# A nanobody against HisH, mutation by mutation

The target was imidazole glycerol phosphate synthase subunit HisH from Candidatus Bathyarchaeota archaeon.

Target sequence: MLKFAIVNYGVGNLRNVKRGFENLGVNASITNDQKEILESDAIIFPGVGAFAEAMKNLSPIKNELKETITAGKPVFGICLGLQLLFTKSHEGGVSYGLGLVKGEITKILANVKLPHIGWNTIEIARKNPIVEGIPNNSFMYFVHTYIPKPTQEEVTVAETEYGTRFPSIIAKKNVFATQFHPEKSGKTGLKILENFVKIVKR

Starting nanobody, numbered sequentially: QVQLQESGGGLVQAGGSLRLSCAASGNSISNYLVGWYRQAPGKEREFVAGIYGSRISYADSVKGRFTISRDNAKNTVYLQMNSLKPEDTAVYYCAALSGSGLDEYWGQGTQVTVSS

The predicted pose of the binder on its target:
């Protein structure tokens, strides 16, 4: 049975993510324990908390995390968790992330209501196992004010438009992430999680 | 709580048209994602079309032939199906997903049969 570590940044409201993976036959644990995270089959960075605070909580294990991920440990980031994978964020000032994906996290600069809340579509830009069986222009659930701006276009698997276009799914080697919340996006969102489990099983 | 009732299915010859209705009761669905799904015998249920506010999406297999629309005054979502093909034969289900993404409601389905 696969063991997934859902990283707890000090906030314990991660039940939907845990339940989503448990329904797929995964032993999913919400944890802040370094040994448990490093020994897992995959690491989940959920979408809870502020960027700077999450990175402060990850700081003691940041180097070990980057080493194990670079060595091939699969990762799935959700909303905030996607953003933590990038070089830095401009949320609340400049804070540095894990630096696994080159680029920055910036505020949506468009004449639209913020945060971006509700159902919106994803346009699939590239084939990738993470979107296997996902129809183009599927609806997903979004709640965010900041967006990723990767420097490498090839990491962008899907895009969404909300005043501006932004990557809504990214993938680089063993690192996958969504700006939306797949655990809140109905059957199609749960299919994204299933695809990640299949990737880990390979 | 939302209850959904589909109607408008039936038997039609290839090339024909049908209009499906999904009437909601119990609560307004104006802020819900409302979608049509279909399931042919022995196949998985698949997305057909969805509407959320001004956003509309179609499966590739139905683009240009099907049109989803909404009448908020009647709390009803429609699927206009034109140029029907035998491969469109399925049970068509309406689903409504809340703006929080946590509540999901399904209708009982309506049969559409397209004869060649």
């Amino acid at each position: 049975m696969l063991k997934f570590a859902i990283v707890n940044y000090g906030v314990g409201n991660l039940r939907n993510v845990k339940r989503g993976f448990e329904n797929l036959g995964v032993n999913a644990s919400i944890t802040n324990d370094q040994k448990e995270i490093l020994e897992s089959d995959a690491i989940i960075f959920p979408g809870v908390g502020a960027f700077a605070e999450a990175m402060k909580n990850l700081s003691p294990i940041k180097n070990e995390l980057k080493e194990t991920i670079t060595a091939g440990k699969p990762v799935f980031g959700i909303c905030l968790g996607l953003q933590l994978l990038f070089t830095k964020s401009h949320e609340g000032g400049v804070s540095y992330g894990l630096g696994l994906v080159k680029g920055e996290i910036t505020k949506i600069l468009a004449n639209v209501k913020l945060p971006h809340i509700g159902w919106n579509t994803i346009e699939i830009a590239r084939k990738n196992p993470i979107v296997e069986g996902i129809p183009n222009n599927s609806f997903m659930y979004f709640v965010h004010t900041y967006i990723p701006k990767p420097t490498q276009e090839e990491v962008t698997v899907a895009e969404t438009e909300y005043g501006t276009r932004f990557p809504s799914i990214i993938a680089k080697k063993n690192v996958f992430a969504t700006q939306f919340h797949p655990e809140k996006s109905g059957k199609t969102g749960l299919k994204i999680l299933e695809n990640f489990v299949k990737i880990v099983k390979r | 709580q939302v209850q959904l009732q589909e109607s408008g299915g039936g038997l039609v010859q290839a090339g024909g048209s049908l209009r499906l209705s999904c009437a909601a009761s119990g609560n307004s669905i104006s802020n819900y994602l409302v979608g049509w799904y279909r399931q042919a015998p022995g196949k998985e249920r698949e997305f057909v079309a969805g509407i959320y506010g001004s956003r509309i999406s179609y499966a590739d297999s139905v683009k240009g032939r099907f049109t989803i629309s909404r009448d908020n005054a009647k709390n009803t979502v429609y699927l206009q199906m034109n140029s029907l093909k035998p491969e469109d034969t399925a049970v068509y289900y309406c689903a409504a997903l809340s703006g929080s993404g946590l509540d999901e409601y399904w209708g009982q389905g309506t049969q559409v049969t397209v004869s060649s």

All structures and changes in binding described here were predicted by computation, not measured.

## CDR1 and CDR2 at target W119 and F139

Given L33I in CDR1 and Y52F in CDR2, the model expected greatly diminished binding. In the starting design, both residues lay against target W119 and F139, with Y52 also meeting target G118. The variant could not be placed reliably. Moving a side-chain branch and removing a hydroxyl are small changes, and either or both could have been responsible. The starting design remained the current lead.

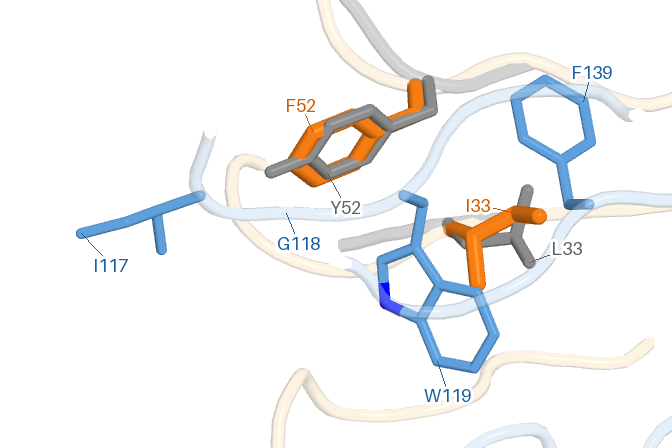
L33I and Y52F near target G118, W119 and F139, with old side chains gray, new ones orange and target residues blue. Here and below, any dashes link polar atoms that lie close in one sampled model; the discussion ignores those that don't recur across predictions.

## CDR3 and its partner loops

The next variant carried S100D in CDR3, and predicted affinity improved. Serine and aspartate alike only grazed target Y141 and K184. The new negative charge may have suited the nearby lysine, although no salt bridge appeared. This variant became the current lead.

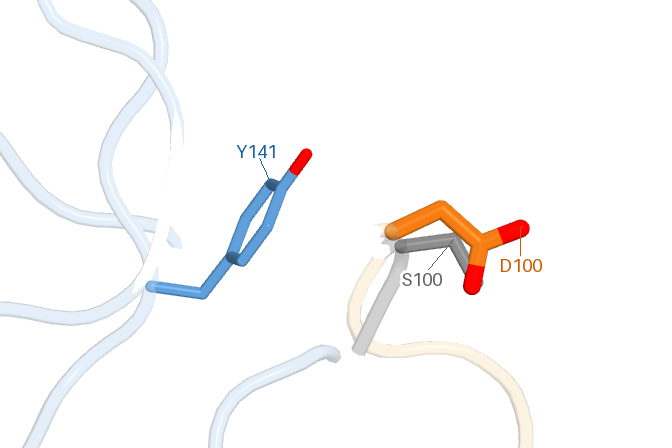
S100D beside target Y141.

With the current lead as the baseline, L33Y plus L102Y in CDR3 kept predicted affinity about level. Y33 rested on target W119 and F139 as leucine had, suggesting room for a ring. Y102 remained at the fringe of target N16 but no longer reached K184, while the binder's framework residue F47 gained contact with target P135. Neither mutation was kept.

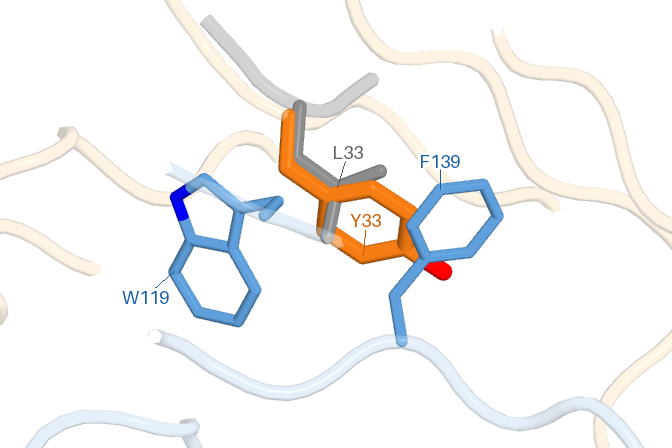
L33Y with target W119 and F139.

Following I56T in CDR2 and S98D in CDR3, the nanobody was predicted to bind more strongly. Position 56 still only brushed target F139, and D98 retained a hydrogen bond to target W119 through its backbone. Elsewhere, binder S57 and L102 gained packing against target N137 and N16 respectively, while binder W106 lost its contact with target K187. Both mutations increased polarity without adding contacts, so the benefit may have been indirect. They entered the current lead together.

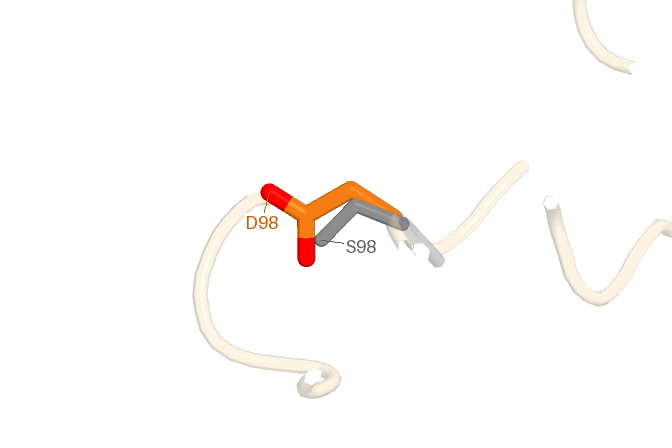
S98D, with no target residue near enough to be drawn.

Y52F with the reversion D100S was computed against the current lead, and the outcome was roughly flat for binding. F52 stayed against target G118 and W119 but lost F139. D100 had by now settled against target Y141, which serine hardly reached. The hydroxyl of binder Y52 thus seemed dispensable in this combination. The current lead retained Y52 and D100.

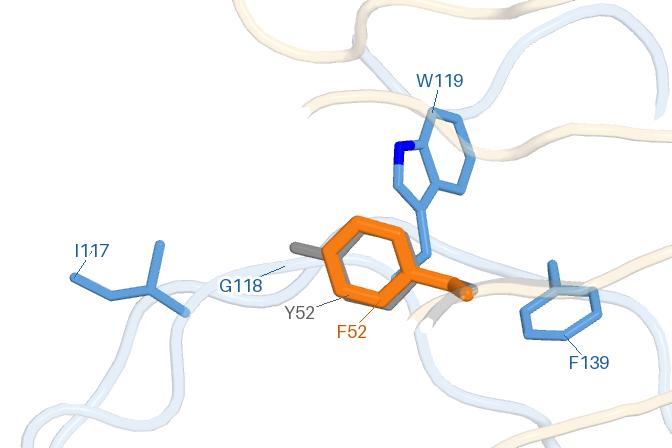
Y52F among target I117, G118, W119 and F139.

## Around target N120 and N137

The variant with R55T and S57F, both in CDR2, was predicted to leave the nanobody far less able to bind. R55 had formed hydrogen bonds with target N120 and the backbone of W119 while lying along N120 and F139. S57 had bonded to the backbone of target N137 and nestled against N137 and F139. No dependable complex emerged, and the pair was dropped. Threonine probably lacked arginine's reach, and phenylalanine may have crowded the serine's site.

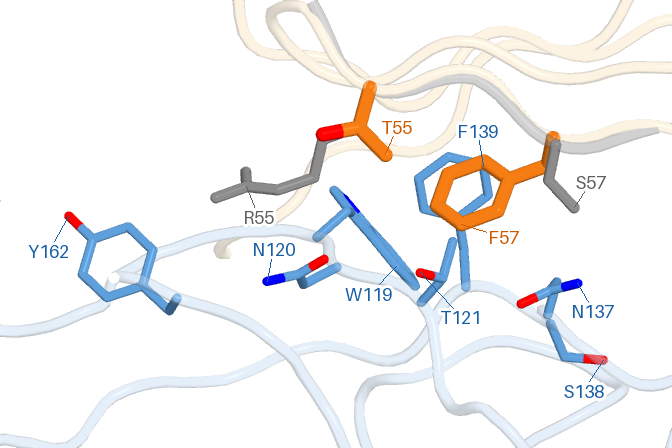
R55T and S57F overlaid on the earlier design's pose, near target W119, N120, N137 and F139.

Given S57G in CDR2 and G99F in CDR3, the model expected much weaker binding. G57 lost the hydrogen bond to target N137 and only skimmed T121, N137 and F139. F99 kept glycine's backbone bond to target Y141, but its ring added no packing. Binder R55 also lost its bond to target N120, and binder L102 its packing on target N16. New contacts from binder F47, Y58 and D60 to target P135, N137 and N136, respectively, apparently could not compensate. The current lead stood.

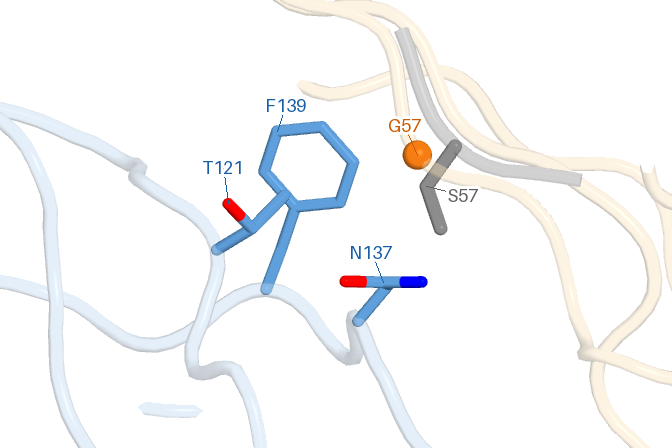
S57G near target T121, N137 and F139.

Next came G50Y and R55F in CDR2, and predicted affinity worsened sharply. G50 had sat at the edge of target F139, where a tyrosine may not have fitted. Phenylalanine at 55 could not supply arginine's side-chain hydrogen bonds to target W119 and N120. With no trustworthy placement of the variant, both explanations remained inferences, and it was set aside.

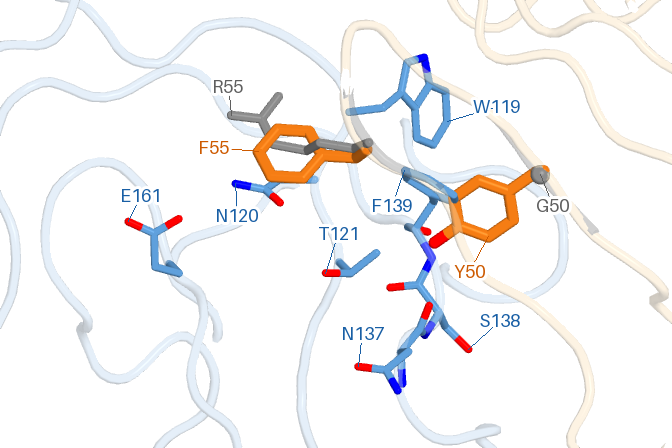
G50Y and R55F superimposed on the earlier design's pose, near target W119, N120 and F139.

## The target's aromatic patch and its edges

Relative to the current lead, L33Q in CDR1 with L97F in CDR3 lowered predicted affinity. Q33 still lay against target W119 and F139, and F97 kept leucine's contact with target W119 while adding G186. The contacts alone did not explain the decline, though burying a polar amide against aromatic rings may have been costly. The pair was not adopted.

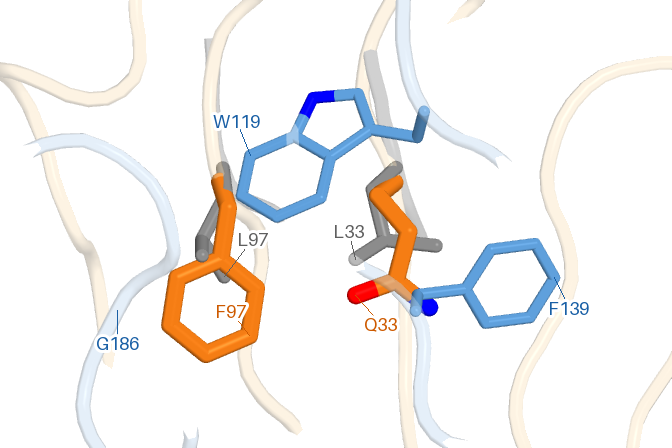
L33Q and L97F with target W119, F139 and G186.

Following S57N alone, the nanobody was expected to bind about as strongly as before. Asparagine preserved the hydrogen bond to the backbone of target N137 and the contact with F139, giving up only the packing against N137. Another compact polar residue could apparently do this job, but the current lead kept serine.

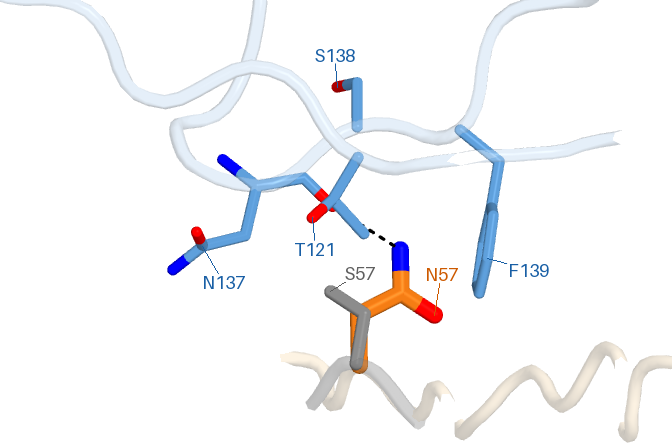
S57N beside target T121, N137, S138 and F139.

Computed against the current lead, G50P with L102I was strongly negative for binding. P50 pressed more closely on target F139 than glycine had, whereas I102 loosened leucine's contact with target N16. Proline may have strained the base of CDR2 despite the closer contact, though the two effects could not be separated. Both mutations were discarded.

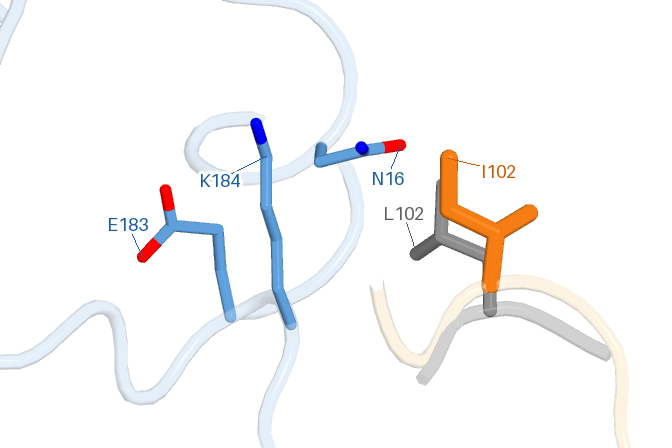
L102I near target N16, E183 and K184.

The CDR3 variant with G99L and L102M was modelled as far less able to bind. L99 lost the backbone hydrogen bond to target Y141 and merely brushed W119 and Y141, while M102 scarcely reached target N16, where leucine had packed. The loop may have depended on glycine's small size or flexibility. The current lead was unchanged.

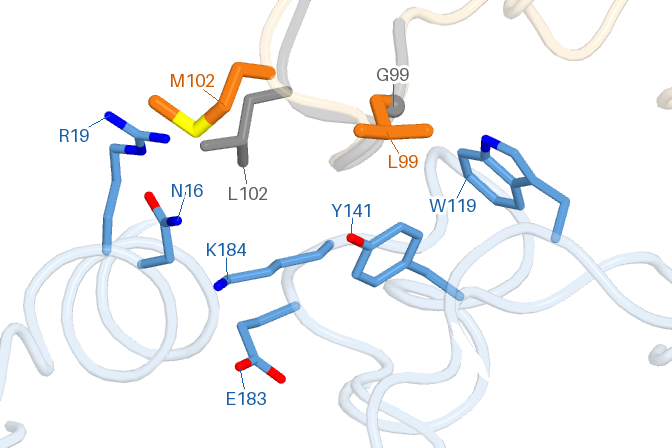
G99L and L102M near target N16, W119, Y141 and K184.

Given I51H in CDR2, the model expected diminished binding. Both residues made only glancing contact with target F139, yet binder L102, in another loop, lost its packing against target N16. Position 51 commonly faces into a nanobody's core, so polar histidine may have disturbed the support beneath the loops. Isoleucine stayed.

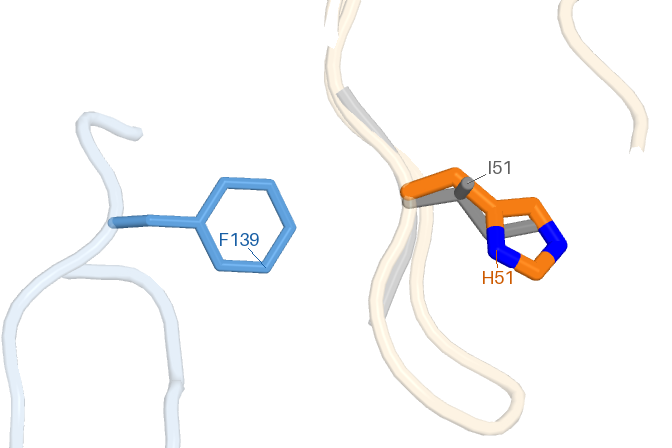
I51H beside target F139.

Another variant paired L33V with Y52F, and predicted affinity fell steeply. The original residues had covered target G118, W119 and F139, but the variant had no reliable bound structure and was dropped. This echoed L33I with Y52F. Because Y52F had been tolerated alongside D100S, suspicion fell on the branch that valine and isoleucine carry next to the backbone, although neither was tried alone.

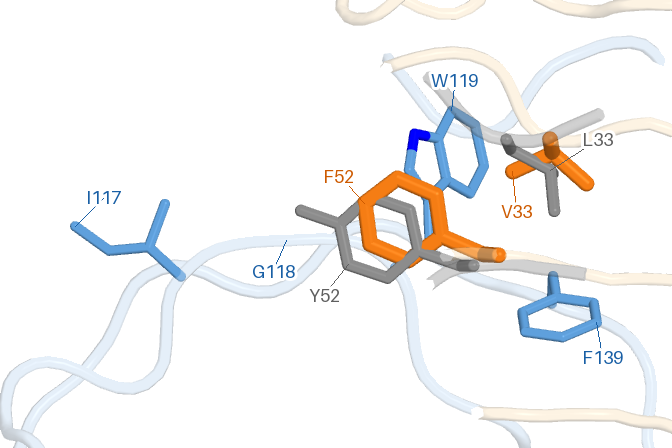
L33V and Y52F near target G118, W119 and F139.

## CDR3 between target W119 and K184

With the current lead as the baseline, L97F plus G101Q raised predicted affinity. F97 lay against target W119 as leucine had and added a hydrogen bond to it through its own backbone. G101 had skimmed target W119, K184 and G186, whereas Q101 made no lasting contact. Binder L102 gained packing on target K184, while binder D98 and G99 lost their backbone bonds to target W119 and Y141. This exchange suggested that the loop had resettled. Neither mutation could be credited alone, and both were carried forward.

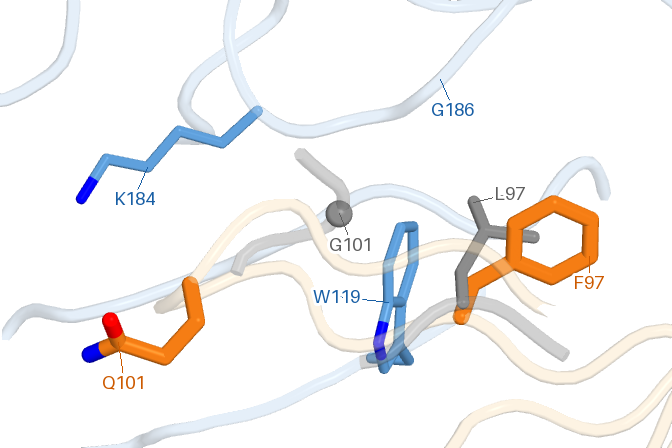
L97F and G101Q with target W119, K184 and G186.

## The whole interface

The best design combined I56T, L97F, S98D, S100D and G101Q. It was predicted to bind far better than the starting nanobody, and its interface was modelled with confidence.

Final sequence: QVQLQESGGGLVQAGGSLRLSCAASGNSISNYLVGWYRQAPGKEREFVAGIYGSRTSYADSVKGRFTISRDNAKNTVYLQMNSLKPEDTAVYYCAAFDGDQLDEYWGQGTQVTVSS

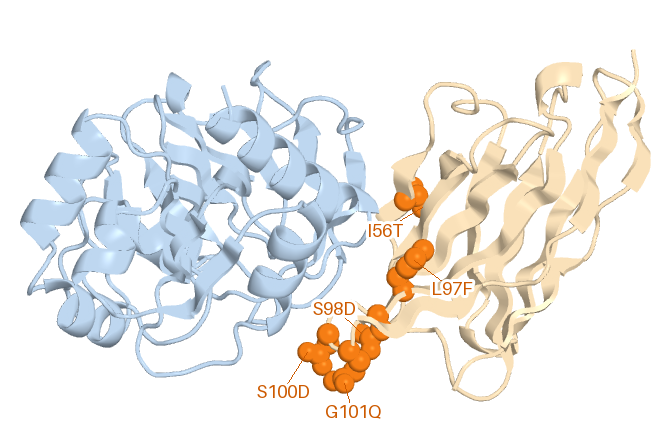
The final complex, with the target pale blue, the binder pale orange and the mutated side chains as orange spheres.

The predictions favored hydrophobic cover for target W119 and F139, supplied by leucine at binder position 33 and aromatic rings at 52 and 97. Beside this patch, they favored the long reach of binder R55 for hydrogen bonds to target W119 and N120, and a compact polar residue at 57 for the backbone of target N137. In CDR3, the preferred design had aspartates at 98 and 100, glutamine at 101 and leucine at 102 against target K184.

The changes to avoid, judged mostly from paired mutations, were isoleucine, valine or glutamine at binder position 33, histidine at 51, loss of R55, glycine or phenylalanine at 57, and larger residues in place of G50 or G99.